The target is the C-lobe/N-lobe beta-barrel domain-containing protein of the transferrin-binding protein B family from Moraxella lacunata, and the binder is an 86-residue minibinder.

Target sequence: MVSYDGSSLYVHDNNIKVGAGSKFSVNFDQKTLTGTVAGVDLPNELIKLSATIKGNTFSGTQQNDKINIRTEGAFYGKNASELSGVFASDDGAVKGAYGARKQ

Starting binder: LSSRIEVFGVPAEGGAVNLLVYELDENGRYKPLARINIEEVDGEPVVSVEYLEGVDPDDEALRRVVERVRRLPREAKEAILRRYRQ

Co-folded model of the target and the binder:
């Protein structure tokens, strides 16, 4: 288990919304990634992300209450020192990006 | 299709910005291609690029995006940094 901490942005109607934090737990042995993205407009609501790792990229879908949120991302830097990605809901209402560094 | 490359900005540590470069395929799915980092070094905006494995950095559409960012005037790079610092 490797922890990553970082930032996020929430995009709605092509407007960049407030940046907030992101946290990820990565299991390179099982090739799994889970994470949360905090929305500043919704401080007690976290967007949950889940992905499978293939090589240096990862993708997956996670149910968040009544919507499914897909994420697509990759590891960057030496020894996967960073990760970054995007997420979007299947209904198009929720969209954003994240970037995090290995702890 | 000339609009298949999309770029997403996200704050990075130290007041830097990562521009995430994605390809949008015919099915509406994003494929990551590269990360463009902009950071201030001694008051100067410095651009660096990391391409993902298997991505051709000489692909015409991708190269145009990267070159457009590299060739931005100093003031535009600084405006990008200020936009994401808040």
């Amino acid at each position: 288990m490797v922890s990553y901490d970082g930032s996020s942005l929430y995009v709605h109607d092509n407007n960049i919304k407030v940046g907030a934090g992101s946290k990820f737990s990565v299991n390179f042995d099982q090739k799994t990634l889970t994470g949360t993205v905090a929305g500043v407009d919704l401080p007690n609501e976290l967007i949950k992300l889940s992905a499978t790792i293939k090589g240096n990229t990862f993708s997956g879908t996670q149910q968040n209450d009544k919507i499914n949120i897909r994420t697509e991302g990759a590891f960057y830097g030496k020894n996967a020192s960073e990760l970054s990605g995007v997420f979007a809901s299947d209904d198009g209402a929720v969209k954003g990006a994240y970037g995090a560094r290995k702890q | 299709l000339s609009s298949r490359i999309e770029v997403f900005g996200v704050p990075a540590e130290g007041g830097a910005v990562n521009l995430l470069v994605y390809e949008l395929d015919e099915n509406g799915r994003y494929k990551p291609l590269a990360r463009i980092n902009i950071e201030e070094v001694d008051g100067e905006p410095v651009v660096s690029v990391e391409y993902l494995e298997g991505v051709d950095p000489d692909d015409e559409a991708l190269r145009r995006v990267v070159e457009r960012v590299r060739r931005l005037p100093r003031e535009a790079k600084e405006a990008i940094l200020r936009r994401y610092r808040q």

The site lies mostly on the target's strands, where L9, I16, Y76, V86 and Y98 offer nonpolar surface, G85 and G99 leave flat stretches, and E72, E82 and R101 supply charge. All structures here are computed, and each verdict on binding comes from assessing the modelled interface, not from an experiment. Mutations are always in the binder, and each mutant is built on and compared with the best design so far.

Binder Y84, on the second helix, rests against target L9 and I16. What does Y84R do?

Prediction: Affinity falls. The arginine only grazes those residues, and binder P11 and Y30 each lose a contact. A flexible, charged chain probably covers this nonpolar patch less well than a ring.

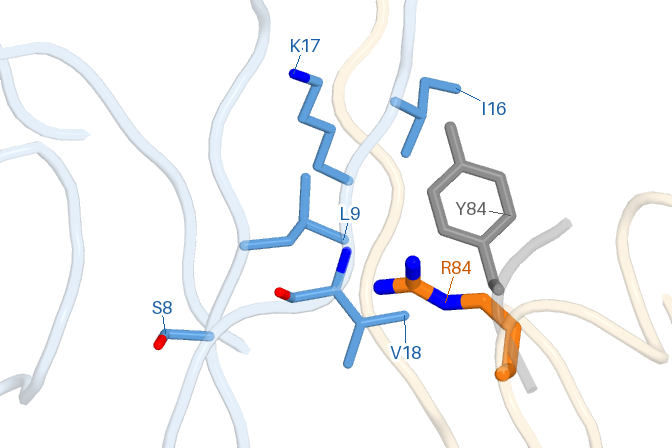
Y84R near target L9 and I16, with the old side chain in gray, the new one in orange and target residues in blue. Each close-up shows one of several predicted models, with close polar atoms joined by dashes; the text goes by what most predictions agree on, which may be fewer bonds.

On the first strand, binder P11 lies against target S7 and L9, while helix residue R83 brushes target I16. How does P11S/R83E fare?

Prediction: Affinity drops, and the model cannot place the binder reliably. Losing proline's rigid ring or reversing the charge could be responsible.

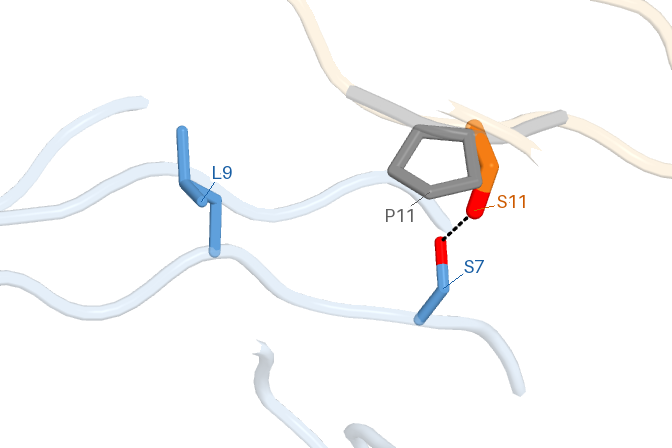
P11S beside target S7 and L9.

Binder G9 grazes target L9, L20 covers target S84 and G85, and E50 leans on target Y76 while hydrogen bonding to the G77 backbone. What follows from G9R/L20F/E50Y?

Prediction: The computed affinity falls. F20 reaches target Y76 and G99 but leaves G85, Y50 loses the hydrogen bond, and binder Y22 lets go of target E72. New contacts elsewhere apparently do not compensate, though no single mutation can be blamed.

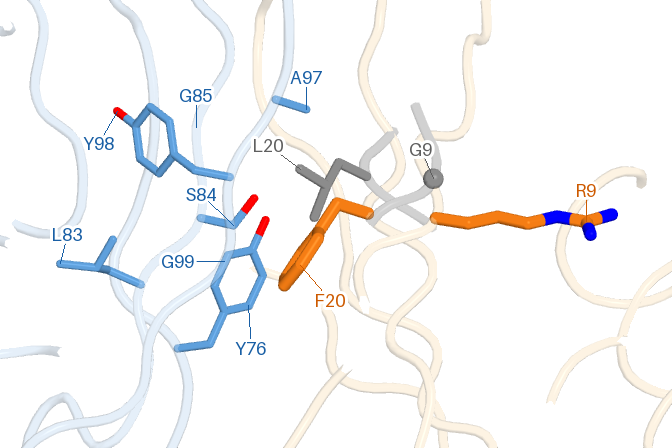
L20F and G9R, with target Y76, S84, G85 and A97 to G99.

E50D keeps the charge of the binder residue that meets target Y76 and G77 but shortens it by one carbon. Does that matter?

Prediction: Affinity falls, with no dependable binding arrangement. Aspartate may be too short to lie along Y76 and still reach the G77 backbone.

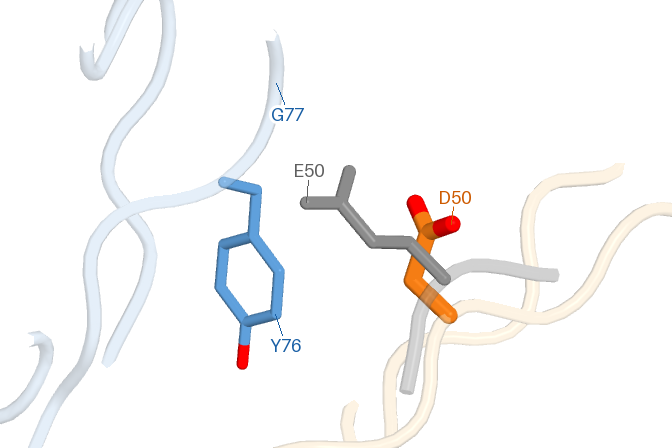
E50D next to target Y76 and G77.

Binder P11 touches target S7 and L9, E13 meets target R101, and R83 skims target I16. What about P11T/E13Y/R83F?

Prediction: Affinity declines, and the binder's position is uncertain. Removing the acid near R101 may contribute, but so may either accompanying mutation.

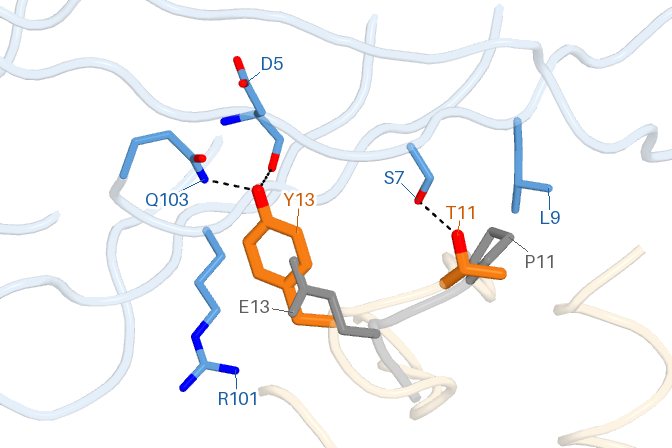
E13Y and P11T near target S7, L9 and R101.

Binder Y30 sits against target E72 and V86, and loop residue E53 has no lasting contact. Where does Y30R/E53R lead?

Prediction: Affinity stays about level. R30 hydrogen bonds to target E72 through its backbone, R53 grazes target N56, and binder P32 gains target G73. These contacts may offset the lost ring.

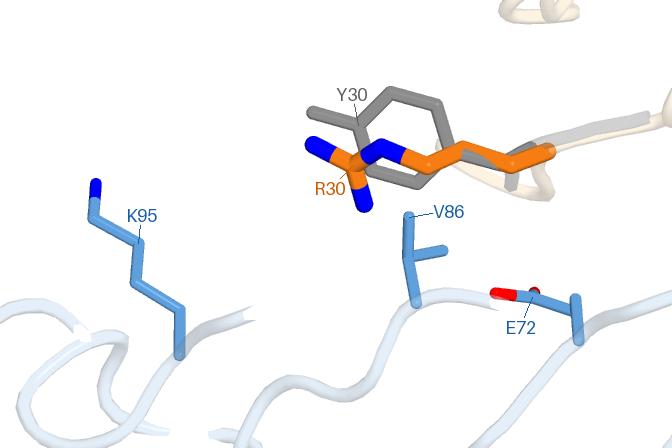
Y30R with target E72, V86 and K95.

P11L/R29A/Y30F alters the binder's proline on target S7 and L9, an arginine brushing target R70, and the tyrosine on target E72 and V86. What is the effect?

Prediction: Affinity falls steeply, and no reliable complex emerges. All three mutants lacking P11 behave poorly, which suggests the proline matters, although it never changes alone.

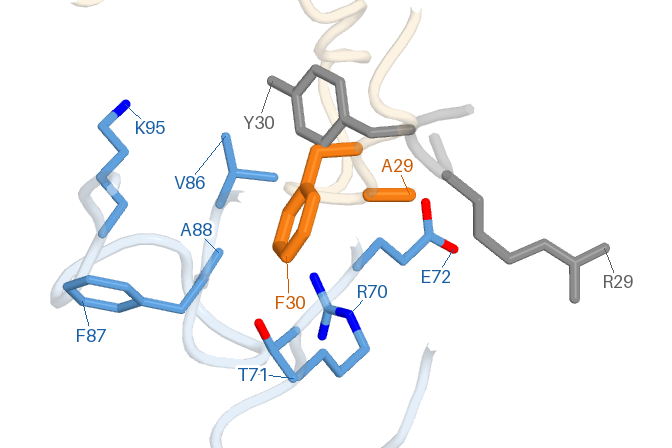
Y30F and R29A near target R70, E72 and V86.

Binder V10, in the first strand, presses on target Y98. What happens when V10A trims it?

Prediction: Affinity rises sharply, and this becomes the best design so far. Alanine lightly touches target L9, S84, G85, A97 and Y98. Binder P11 gains target S8 and Y98, and N18 hydrogen bonds to target S84, although Y30 and P32 each give up a contact. The smaller side chain probably lets the strand settle closer to this flat surface.

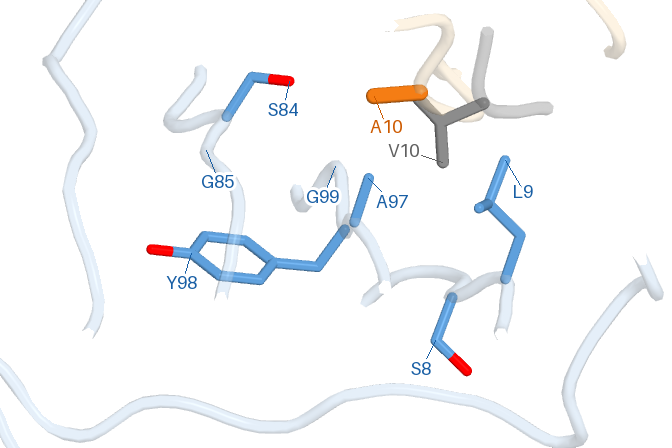
V10A among target L9, S84, G85, A97 and Y98.

With A10 in place, binder N18 hydrogen bonds to target E82 and S84. How does N18K compare?

Prediction: There is a large fall in affinity. Lysine forms a salt bridge with E82 but loses the bond to S84, while binder E13 loses its salt bridge to target R101 and R83 leaves target I16. The compact amide seems to fit better than a long positive chain.

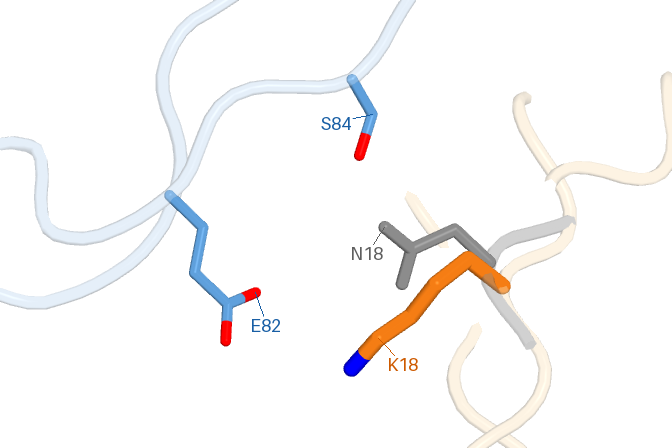
N18K facing target E82 and S84.

Binder L20, on the second strand, lies over target S84 and G85. What does L20Y bring?

Prediction: Affinity drops sharply. Tyrosine reaches target Y76 and hydrogen bonds to E82, but the binder shifts and its P11 comes away from target S8, L9 and Y98. Like the earlier phenylalanine, it leaves G85, so a ring may be too bulky here.

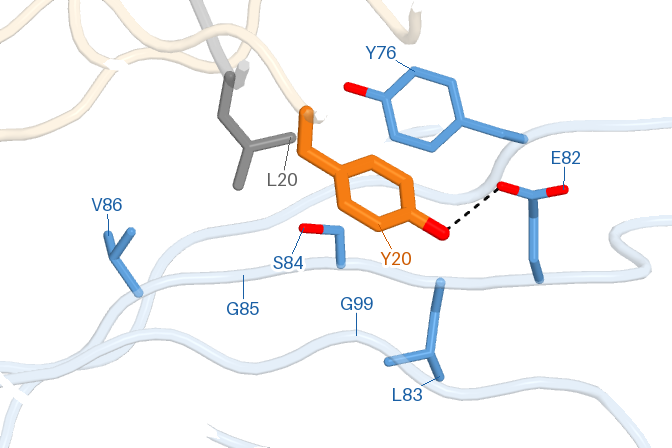
L20Y with target Y76, E82, S84 and G85.

Binder Y22 contacts target E72 and V86 and hydrogen bonds to the E72 backbone, while E53 now grazes target N56. How does Y22F/E53P turn out?

Prediction: Affinity rises, and both mutations are kept. F22 retains the packing without the hydrogen bond, and P53 settles against N56. Binder Y30 gains a backbone bond to E72 and P32 regains target A74, though N18 loses target S84. Proline may steady the loop, but the two effects cannot be separated.

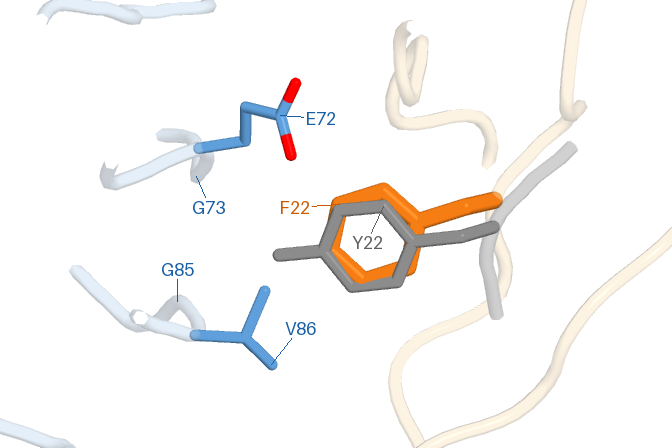
Y22F near target E72, G73 and V86.

Binder R35 lies along target Y76 and forms a salt bridge with E82, and R83 now rests on target I16. What comes of R35M/R83Y?

Prediction: Affinity falls a long way, leaving no trustworthy placement. Methionine cannot form the salt bridge, a plausible cause, though the helix mutation may also count.

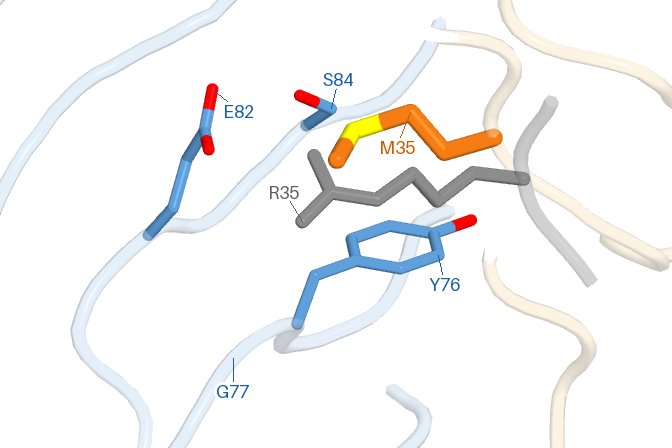
R35M beside target Y76 and E82.

E50P/R83N replaces the binder's glutamate at target Y76 and G77 and its arginine at target I16. Which way does the prediction move?

Prediction: Affinity is much lower, and the docking is again uncertain. Proline lacks glutamate's hydrogen-bonding side chain and could distort the strand. R83 has changed only alongside other residues, so its share is unknown.

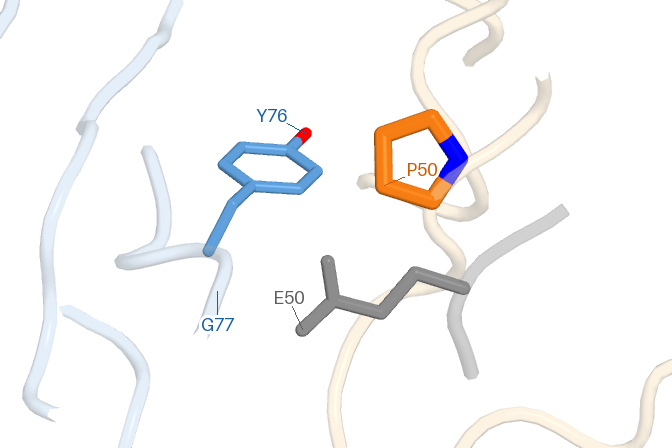
E50P near target Y76 and G77.

Binder G9 skims target L9 and A97, Y30 meets target E72 through packing and a backbone bond, and N37 has no stable partner. What does G9P/Y30L/N37R do?

Prediction: Affinity rises, and all three mutations carry forward. P9 and L30 keep the same contacts, and R37 just reaches target E82. Binder N18 recovers its bond to target S84, while R83 loses its hold on target I16. Added rigidity or favorable charge may help, but the contacts single out no cause.

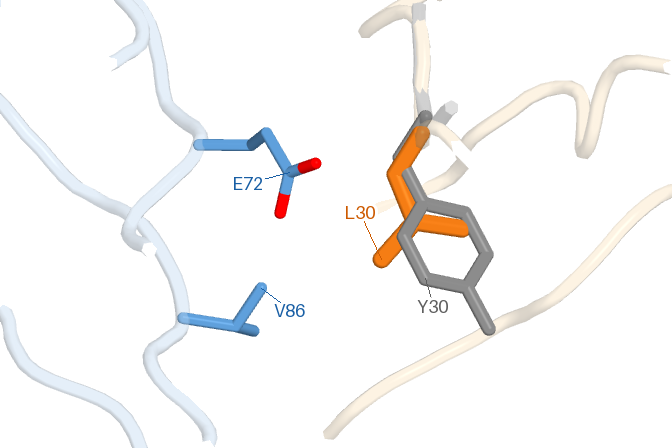
Y30L beside target E72 and V86.

Binder R35 still engages target Y76 and E82, while E39 makes no consistent contact. How does R35K/E39R perform?

Prediction: Affinity is essentially unchanged, so the mutations are not kept. Lysine preserves both the packing and the salt bridge, suggesting that either long positive side chain serves. R39 finds no regular partner.

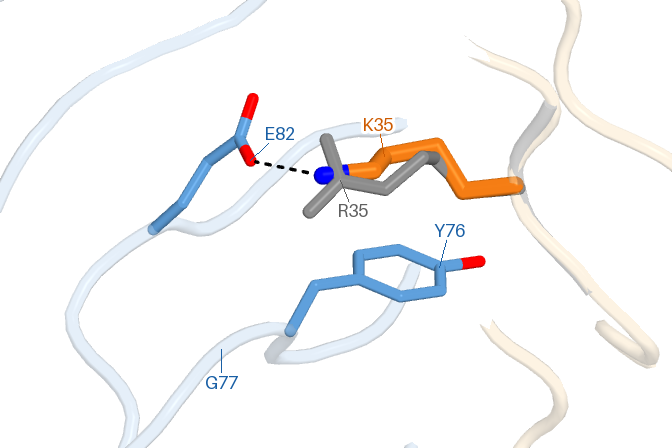
R35K with target Y76 and E82.

Binder E26 sits in a loop without sustained target contact. What does E26P change?

Prediction: Affinity holds steady, and the mutation is not adopted. Proline makes no lasting contact either, so this position probably contributes little to the interface.

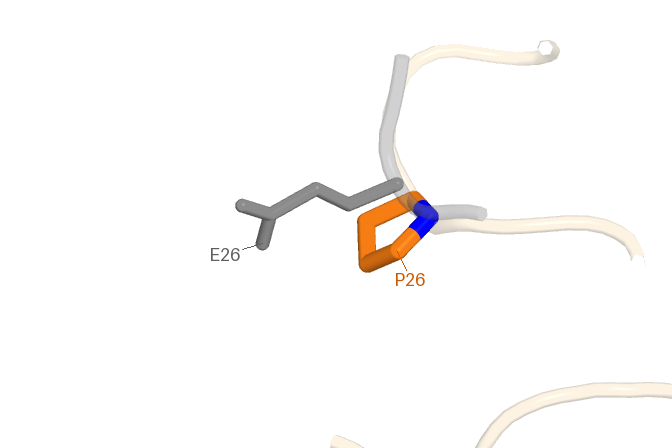
E26P, with no target residue close enough to draw.

The best design overall carries G9P/V10A/Y22F/Y30L/N37R/E53P. Its predicted affinity is far above that of the starting binder, and its interface is modelled with confidence.

Final binder: LSSRIEVFPAPAEGGAVNLLVFELDENGRLKPLARIRIEEVDGEPVVSVEYLPGVDPDDEALRRVVERVRRLPREAKEAILRRYRQ

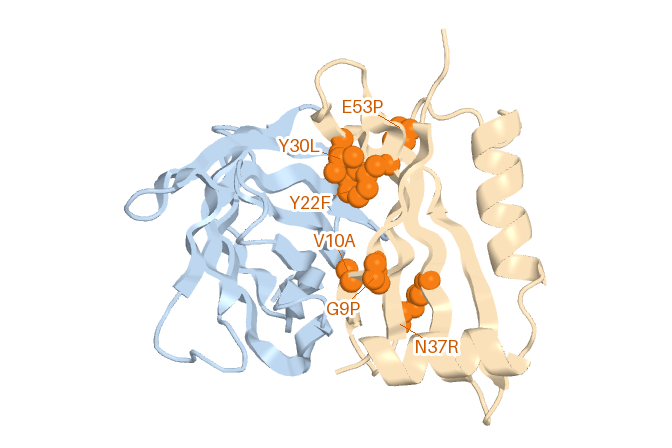
The final complex, with the target in pale blue, the binder in pale orange and the changed side chains as orange spheres.

Against this target, the predictions favor a close fit over the flat strands. That means a small side chain at binder position 10, proline at 11 against target S7 to L9 and Y98, and leucine at 20 over target S84 and G85. Aromatic rings carry the packing on either side, with binder F8 and F22 on target V86 and binder Y84 on target L9 and I16. Binder P32, L52 and P53 cover target A74, Y76 and N56, while position 30 needs no ring to keep its backbone bond to target E72.

Among polar contacts, the predictions favor asparagine at binder position 18 for target E82 and S84, arginine or lysine at 35 for target Y76 and E82, and a full-length glutamate at 50 for target Y76 and G77. Binder E13 also pairs with target R101. They disfavor valine at 10, lysine at 18, a ring at 20, aspartate at 50 and arginine at 84. Replacing binder P11 or R83, or removing the charge at 35, also looks risky, though that evidence comes only from combined mutations.